The target is a MerR family transcriptional regulator from Bacteroidota.

Target sequence: MRDRVLVSVNEIMIHHQLDDTFINQVENYQLVSFVIKNSQKFIIADEMPRMEKIIRLHYDLDINMEGIEVIKNMLDRMEALQDEVRKLQNRLNIYE

Starting nanobody, numbered sequentially along the chain: QVKLQESGGGLVQPGESLTLSCAVSVRGFSIYSMGWYRQAPGKQREMVASIYESGLTLYLDSVKGRFTVSRDNTKNTVKLQMNSLKPEDTAIYYCNALVEDDDEYDDYWGQGTQVTVSS

Here is the predicted structure of the unmutated complex.
């Protein structure tokens, strides 16, 4: 139903007052996926919540990129556990 | 529970304006983004305009400069000001909200409102 929507990295940088160093670090640590189109960088809109969370962690909470990578990994593990719980609950409903 | 209520659609002549409005009822959850999608007969649903909690906006290229999206975070209301309407803007317009619950994000949709621009 929903098409792939792209958000310009340049517009994100202007809106949030980010510099190239921060963007390069986000890319270098693979915290979000970037798409190149017409020689410009974009982010898939589905990644915007993660991107804006990273911005807040770094600029509002003064967490360095290494700390943000740890936080990302912990959140990814939590999501995987939540998915496993849902799968186990579904299997219990089958036997009930 | 999340509920979306749309208003403002109708029949207009080319060059006229319409304002769409959508109220999002949500309790205990944050709304990350609000926006508008549209679907014309025989076409896929496409994003028209979105506005994030941060105020960042996105627009479909063909509506840039003619449409303006805005949100009121205290009332959880999103509006789409549609100026200089063209027959190709004819579609069902759907309100959309991306709601955050414990780092999980889900899309919610209104029932749609018809916008018809006569040719």
């Amino acid at each position: 139903m929903r098409d792939r929507v792209l958000v310009s990295v340049n517009e994100i940088m202007i809106h949030h007052q980010l510099d190239d160093t921060f963007i390069n670090q986000v890319e270098n640590y693979q915290l979000v996926s970037f798409v190149i189109k017409n020689s410009q960088k974009f982010i898939i809109a589905d990644e915007m919540p993660r991107m804006e969370k990273i911005i807040r962690l770094h600029y509002d909470l003064d967490i360095n990129m290494e700390g943000i990578e740890v936080i990302k990994n912990m959140l990814d593990r939590m999501e995987a556990l939540q998915d496993e719980v849902r799968k186990l609950q579904n299997r219990l409903n089958i036997y009930e | 529970q999340v509920k979306l209520q749309e208003s403002g659609g109708g029949l207009v002549q080319p060059g006229e304006s319409l304002t769409l409005s959508c109220a999002v009822s949500v309790r205990g959850f944050s709304i990350y983004s609000m926006g508008w999608y549209r679907q014309a007969p025989g076409k896929q649903r496409e994003m028209v305009a979105s506005i994030y909690e941060s105020g960042l906006t996105l627009y479909l290229d063909s509506v840039k400069g003619r449409f303006t999206v805005s949100r009121d975070n205290t009332k959880n209301t999103v509006k789409l000001q549609m100026n200089s309407l063209k027959p190709e803007d004819t579609a069902i317009y759907y309100c959309n909200a991306l709601v955050e619950d414990d780092d999980e994000y889900d899309d919610y949709w209104g029932q749609g409102t018809q916008v018809t621009v006569s040719s």

All structures and binding effects here come from computation rather than experiment.

Changing L to Q at position 56 and Y to W at position 105 is predicted to make the nanobody a much looser binder. Originally, L56 in CDR2 rests against the target's H15, and Y105 in CDR3 against its P49. The variant has no reliable modelled placement, so its contacts cannot tell us which mutation matters.

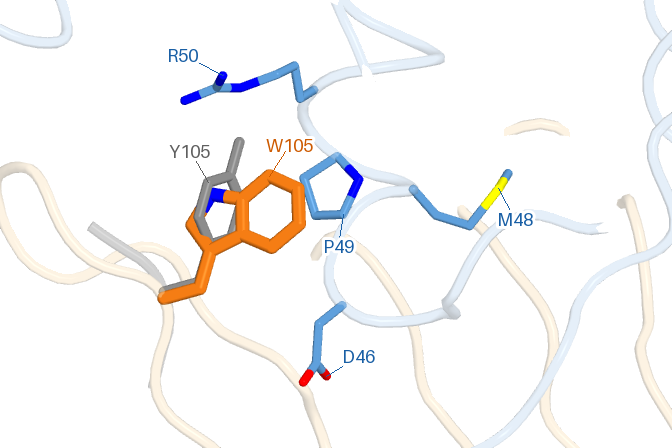
Y to W at 105, overlaid on the earlier pose near the target's M48 and P49, with the old side chain gray, the new one orange and target residues blue. In every panel, a dashed line is a polar contact in that particular model; the text goes by what most predictions agree on, which may be fewer bonds.

Taken together, Y to F at 32, S to N at 54 and G to S at 55 appear to strongly disfavor predicted binding. Y32 in CDR1 hydrogen-bonds to the target's E52 and M48 backbone, while S54 bonds to its H15 and E52. Removing both hydroxyls could disrupt this network, though the variant's pose is too uncertain to say.

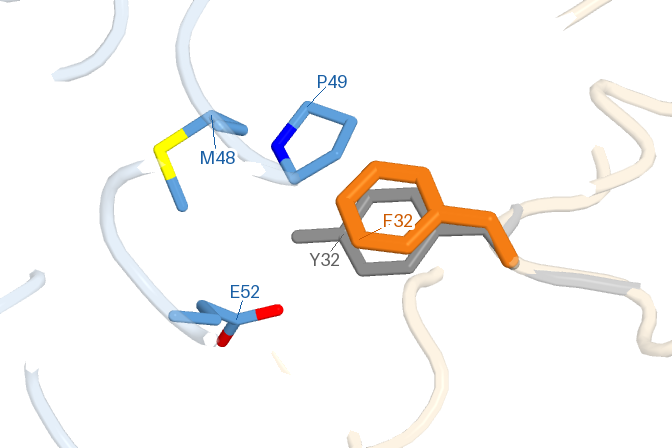
Y to F at 32, overlaid on the earlier pose near the target's M48, P49 and E52.

With Y to L at 105 and D to Y at 107, the variant is expected to bind much less tightly than the starting design. The ring lying against the target's P49 is replaced, while D107 had no stable contact to lose. No convincing complex emerges to explain the drop.

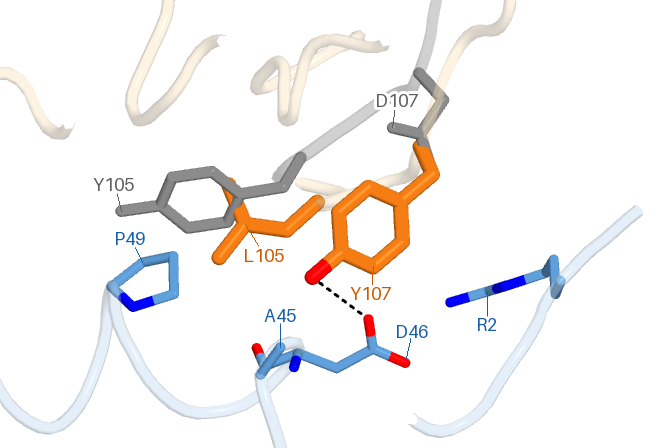
Y to L at 105 and D to Y at 107, with the target's R2, A45, D46 and P49.

Consider Y to K at 32, L to F at 58 and Y to P at 105. Predicted affinity falls sharply. Both tyrosines touching the target's P49 disappear, and a bulkier group replaces the leucine beside its V5 and V7. Again, the binder cannot be placed with confidence.

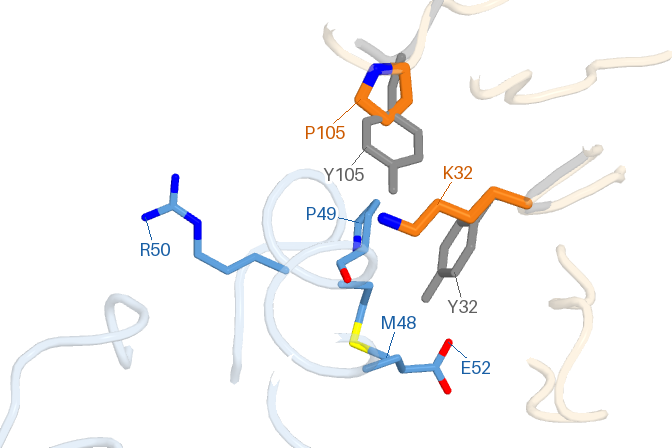
Y to K at 32 and Y to P at 105, overlaid on the earlier pose near the target's M48, P49 and E52.

Changing L to F at 56 and D to F at 102 is predicted to give a tighter binder. Where leucine reached only the target's H15, F56 also covers V7, E11, I12 and M48. D102 merely grazed the target's Q82, whereas F102 nestles against its K53, L57, K72 and L75. Both rings plausibly help by burying nonpolar surface.

The pose shifts, too: the binder's Y32 leaves the target's M48 and P49, and the binder's E53 forms a salt bridge with the target's R56. Both mutations carry forward as the best design so far.

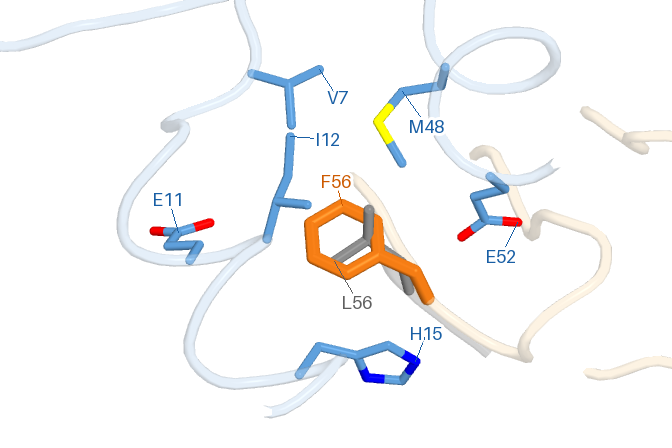
L to F at 56, with the target's V7, E11, I12, H15 and M48.

Together, S to N at 54 and Y to H at 105 appear to weigh heavily against predicted binding. In the best design so far, S54 hydrogen-bonds to the target's H15, H16 and E52, and Y105 to its D46 backbone. The replacements can also form hydrogen bonds but may lack the right geometry; without a dependable pose, that remains a guess.

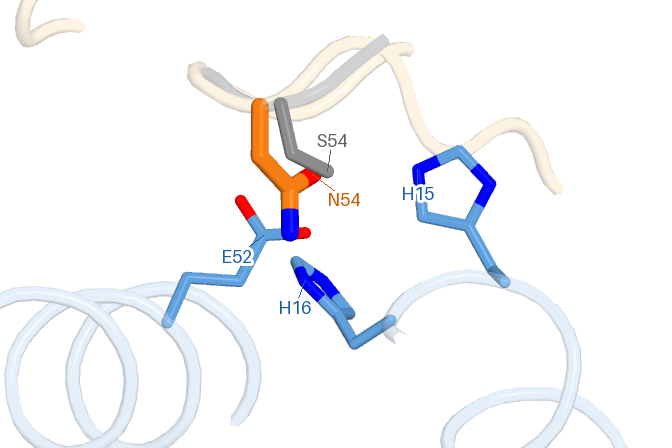
S to N at 54, overlaid on the earlier pose near the target's H15, H16 and E52.

The variant with F to I at 56 and E to D at 100 is predicted to bind less tightly than the best design so far. I56 no longer reaches the target's V7 or M48. In CDR3, the shorter D100 keeps a salt bridge to the target's R50 but loses the one to K53. Both losses suggest that reach matters even when the chemistry is similar.

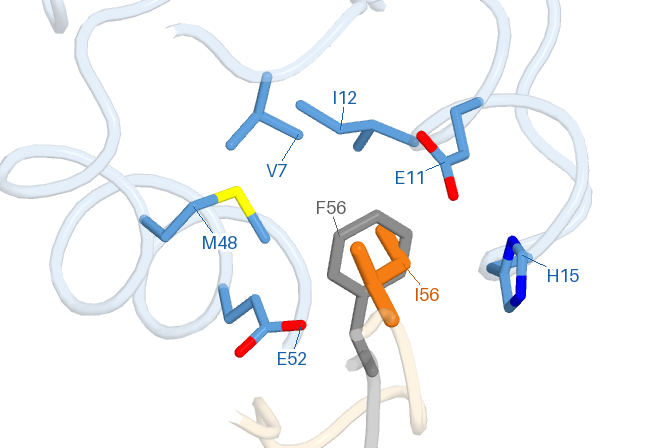
F to I at 56, with the target's V7, E11, I12, H15 and M48.

Consider L to Y at 98, E to Y at 100 and F to D at 102. Modelled affinity is greatly lowered. Y98 adds contact with the target's R2, but uncharged Y100 gives up the salt bridges to its R50 and K53, and D102 has no lasting contact. Those losses probably outweigh the gain.

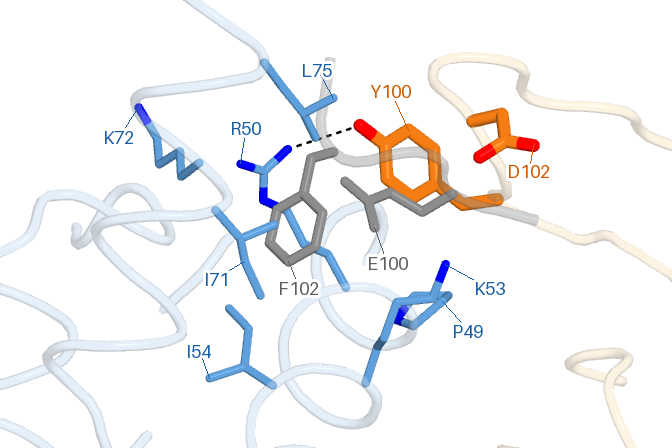
E to Y at 100 and F to D at 102, with the target's R50, K53, K72 and L75.

Changing D to N at 101 and D to V at 103 is expected to tighten binding. Position 101 only brushes the target before and after. D103, however, sat close to the target's acidic D76 and E79, and V103 lies against both of them and L75. Replacing charge repulsion with packing is a plausible explanation. Both mutations join the best design so far.

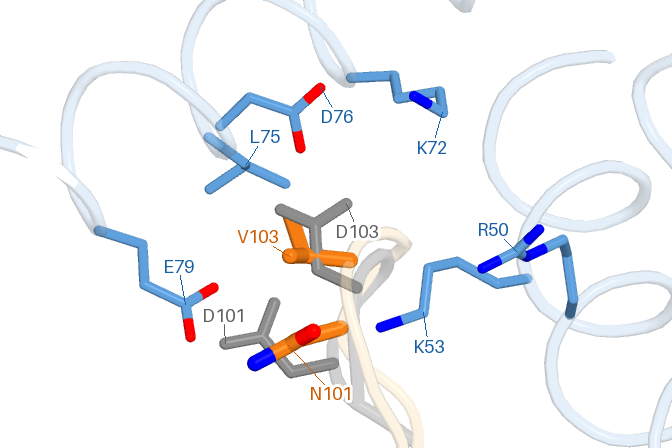
D to V at 103 and D to N at 101, with the target's K53, L75, D76 and E79.

As a pair, F to D at 102 and Y to F at 105 appear to disfavor predicted binding. D102 trades broad packing, including the target's I54, L57, I68 and L75, for a hydrogen bond to Q82. F105 touches the target's P49 but, lacking a hydroxyl, loses the bond to its D46 backbone. Either change could contribute.

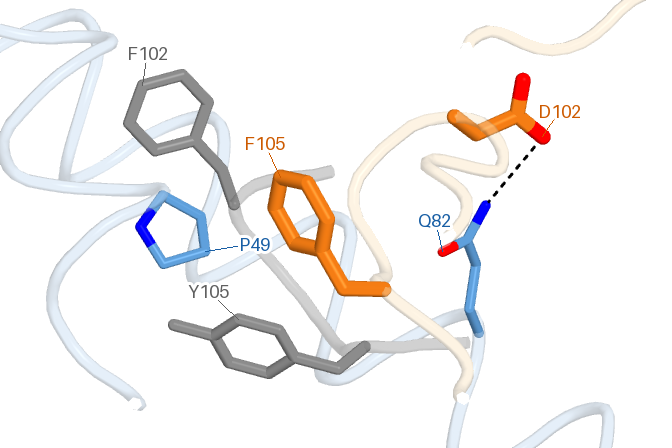
F to D at 102 and Y to F at 105 near the target's P49 and Q82, with the old binder overlaid on the new pose.

With S to L at 33, S to Q at 54 and F to H at 56, the variant is predicted to bind far less tightly than the best design so far. S33 only skimmed the target's P49, but S54 and F56 hold the region around its H15. A longer side chain at 54 and a more polar ring at 56 may fit poorly, though no trustworthy pose is available to check.

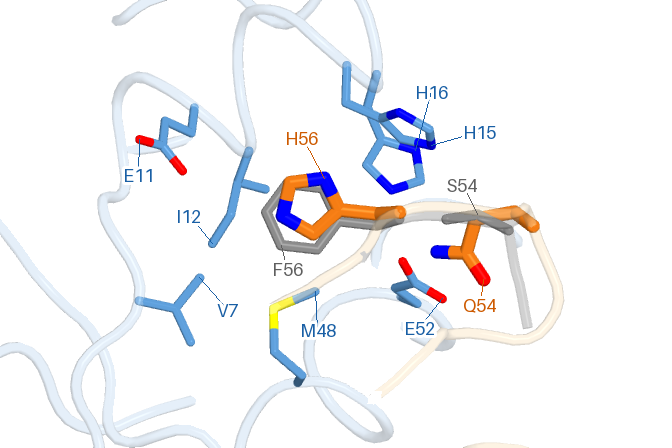
F to H at 56 and S to Q at 54, overlaid on the earlier pose near the target's I12, H15, H16 and E52.

Consider F to G at 102 and V to D at 103. Predicted affinity drops steeply. G102 loses the ring's contacts, and D103 leaves the target's L75, D76 and E79 to graze K53. The binder shifts, returning its Y32 to the target's M48 and P49 but breaking the salt bridge from its E53 to the target's R56.

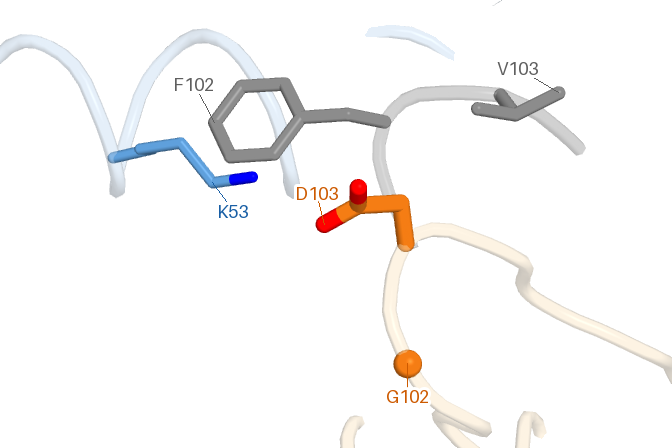
F to G at 102 and V to D at 103 near the target's K53, with the old binder overlaid on the new pose.

Changing S to G at 33, F to D at 102 and V to D at 103 leaves predicted binding about the same. G33 makes no steady contact, and D102 only brushes the target's M78 and Q82. In a shifted pose, however, D103 forms a salt bridge with the target's K53, and Y32 hydrogen-bonds to its M48 backbone and E52. These contacts may offset the lost packing, suggesting that hydrophobic residues at 102 and 103 are not the only option. The mutations are not kept.

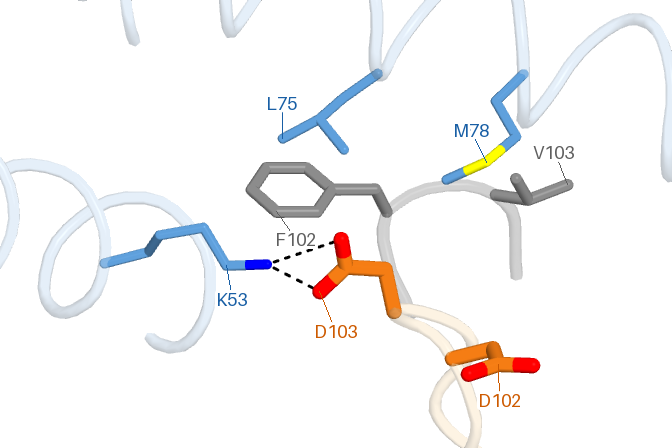
F to D at 102 and V to D at 103 near the target's K53, L75 and M78, with the old binder overlaid on the new pose.

In combination, S to P at 33, L to Y at 58 and E to R at 104 appear to favor predicted binding. Position 33 still just grazes the target's P49, and Y58 keeps contact with its V5 but not V7. The clearest change is at 104: glutamate sat near the target's like-charged E79, whereas arginine forms salt bridges with E79 and D83 and touches Q82.

The binder's framework K64 also pairs with the target's E11, and F102 now lies against its M78 and Q82. The charge reversal probably helps, though it is not tested alone. All three mutations enter the best design so far.

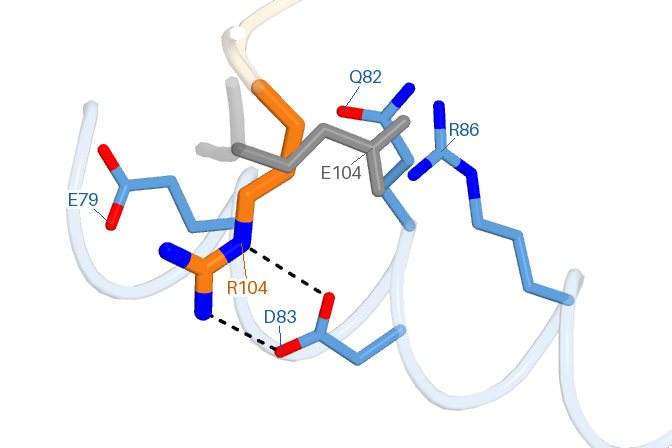
E to R at 104 near the target's E79, Q82, D83 and R86, with the old binder overlaid on the new pose.

The variant with N to D at 101, V to D at 103 and R to E at 104 is expected to bind less tightly than the best design so far. All three positions lose backbone hydrogen bonds to the target's Q82. D103 gains salt bridges to its R50 and K53 but sits near D76 and E79, while E104 faces D83. This much negative charge seems ill suited to an acidic helix.

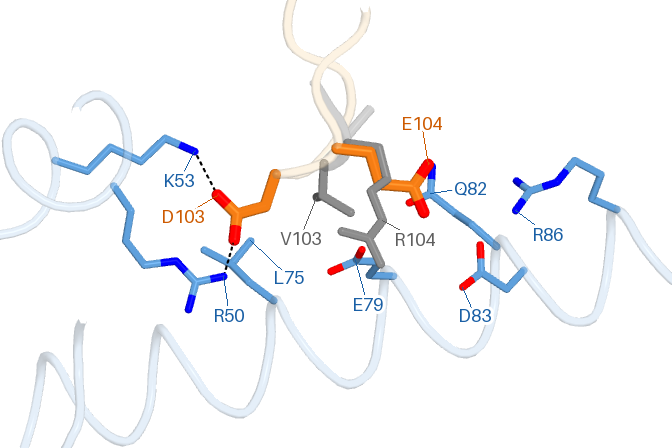
R to E at 104 and V to D at 103, with the target's R50, K53, E79, Q82 and D83.

Consider E to D at 53, F to S at 56 and R to W at 104. Computed affinity is much lower. The binder's D53 preserves the salt bridge to the target's R56, but S56 gives up most of the ring's packing. W104 finds new contacts around the target's K72 and L75 while losing the salt bridges to E79 and D83. The pose shifts and S54 loses its bonds to the target's H15 and H16, so the damage seems spread over both loops.

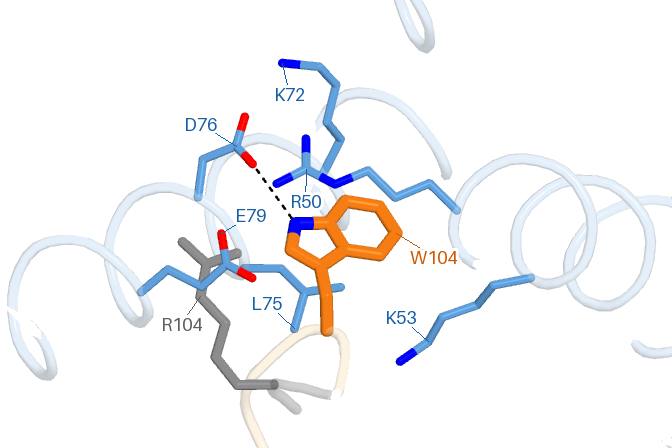
R to W at 104 near the target's K72, L75, D76 and E79, with the old binder overlaid on the new pose.

Changing S to F at 54 and V to T at 103 is predicted to make a far looser binder. F54 lies against the target's H16, E52 and R56 but cannot reproduce serine's side-chain hydrogen bonds. T103 still touches the target's M78 and E79, yet CDR3 loses backbone bonds to Q82 and a salt bridge to E79. The added ring apparently does not compensate.

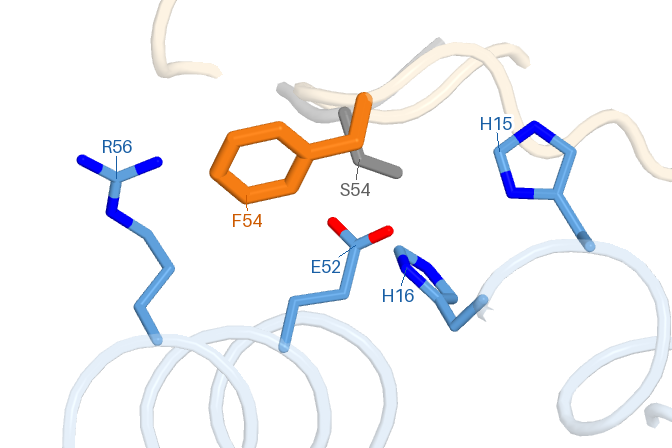
S to F at 54, with the target's H15, H16, E52 and R56.

Taken together, F to N at 102 and V to D at 103 appear to weaken predicted binding. The original residues press against the target's M78, E79 and Q82, while their polar replacements make only glancing contact. Backbone bonds to Q82 disappear, as does the salt bridge from the binder's D106 to the target's R86. In this pose, nonpolar packing may help hold the whole loop in place.

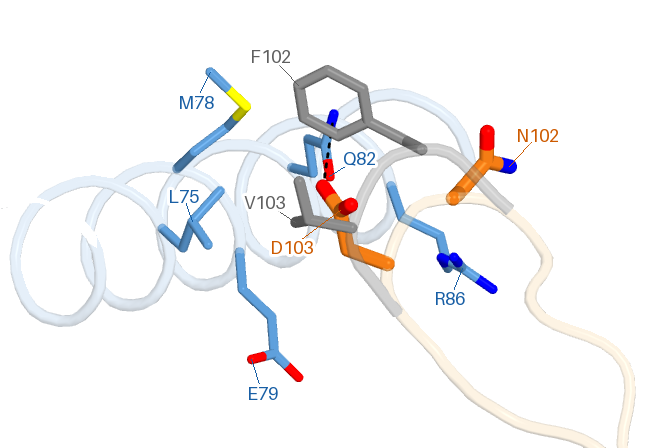
V to D at 103 and F to N at 102, with the target's M78, E79, Q82 and R86.

The best design overall carries P33, F56, Y58, N101, F102, V103 and R104. It has a confidently modelled interface and is predicted to bind far better than the starting nanobody.

Final sequence: QVKLQESGGGLVQPGESLTLSCAVSVRGFSIYPMGWYRQAPGKQREMVASIYESGFTYYLDSVKGRFTVSRDNTKNTVKLQMNSLKPEDTAIYYCNALVENFVRYDDYWGQGTQVTVSS

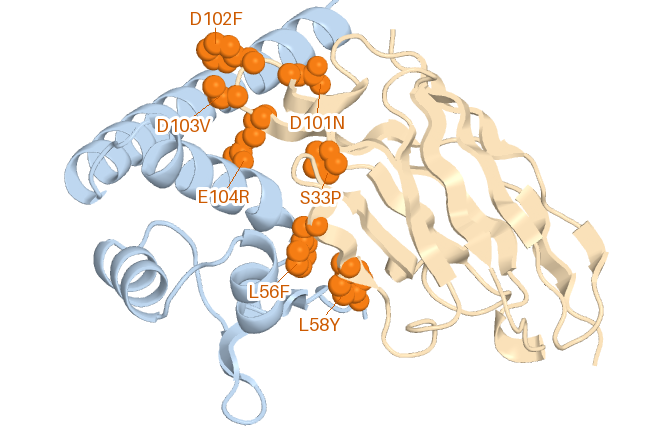
The whole final complex, with the target pale blue, the binder pale orange and side chains that differ from the start as orange spheres.

For this target, the predictions favor a grip built on CDR2 and CDR3. In CDR2, they favor phenylalanine at 56 covering the target's V7, I12, H15 and M48, a small serine at 54 bonding to its H15, H16 and E52, and an acid at 53 facing its R56.

In CDR3, they favor nonpolar residues at 102 and 103 against the target's M78 and neighboring side chains, a neutral 101, and arginine at 104 facing its E79 and D83. Acids fit at 100 and 106, where they meet the target's K53 and R86, and tyrosine stays at 105 beside its P49.

The predictions argue against enlarging 54, putting smaller or polar residues at 56, replacing Y105, or crowding negative charge against the target's acidic helix. Since every variant combines mutations, these preferences are inferred from patterns, and the one variant that keeps its predicted affinity with acids at 102 and 103 shows how much they can depend on the pose.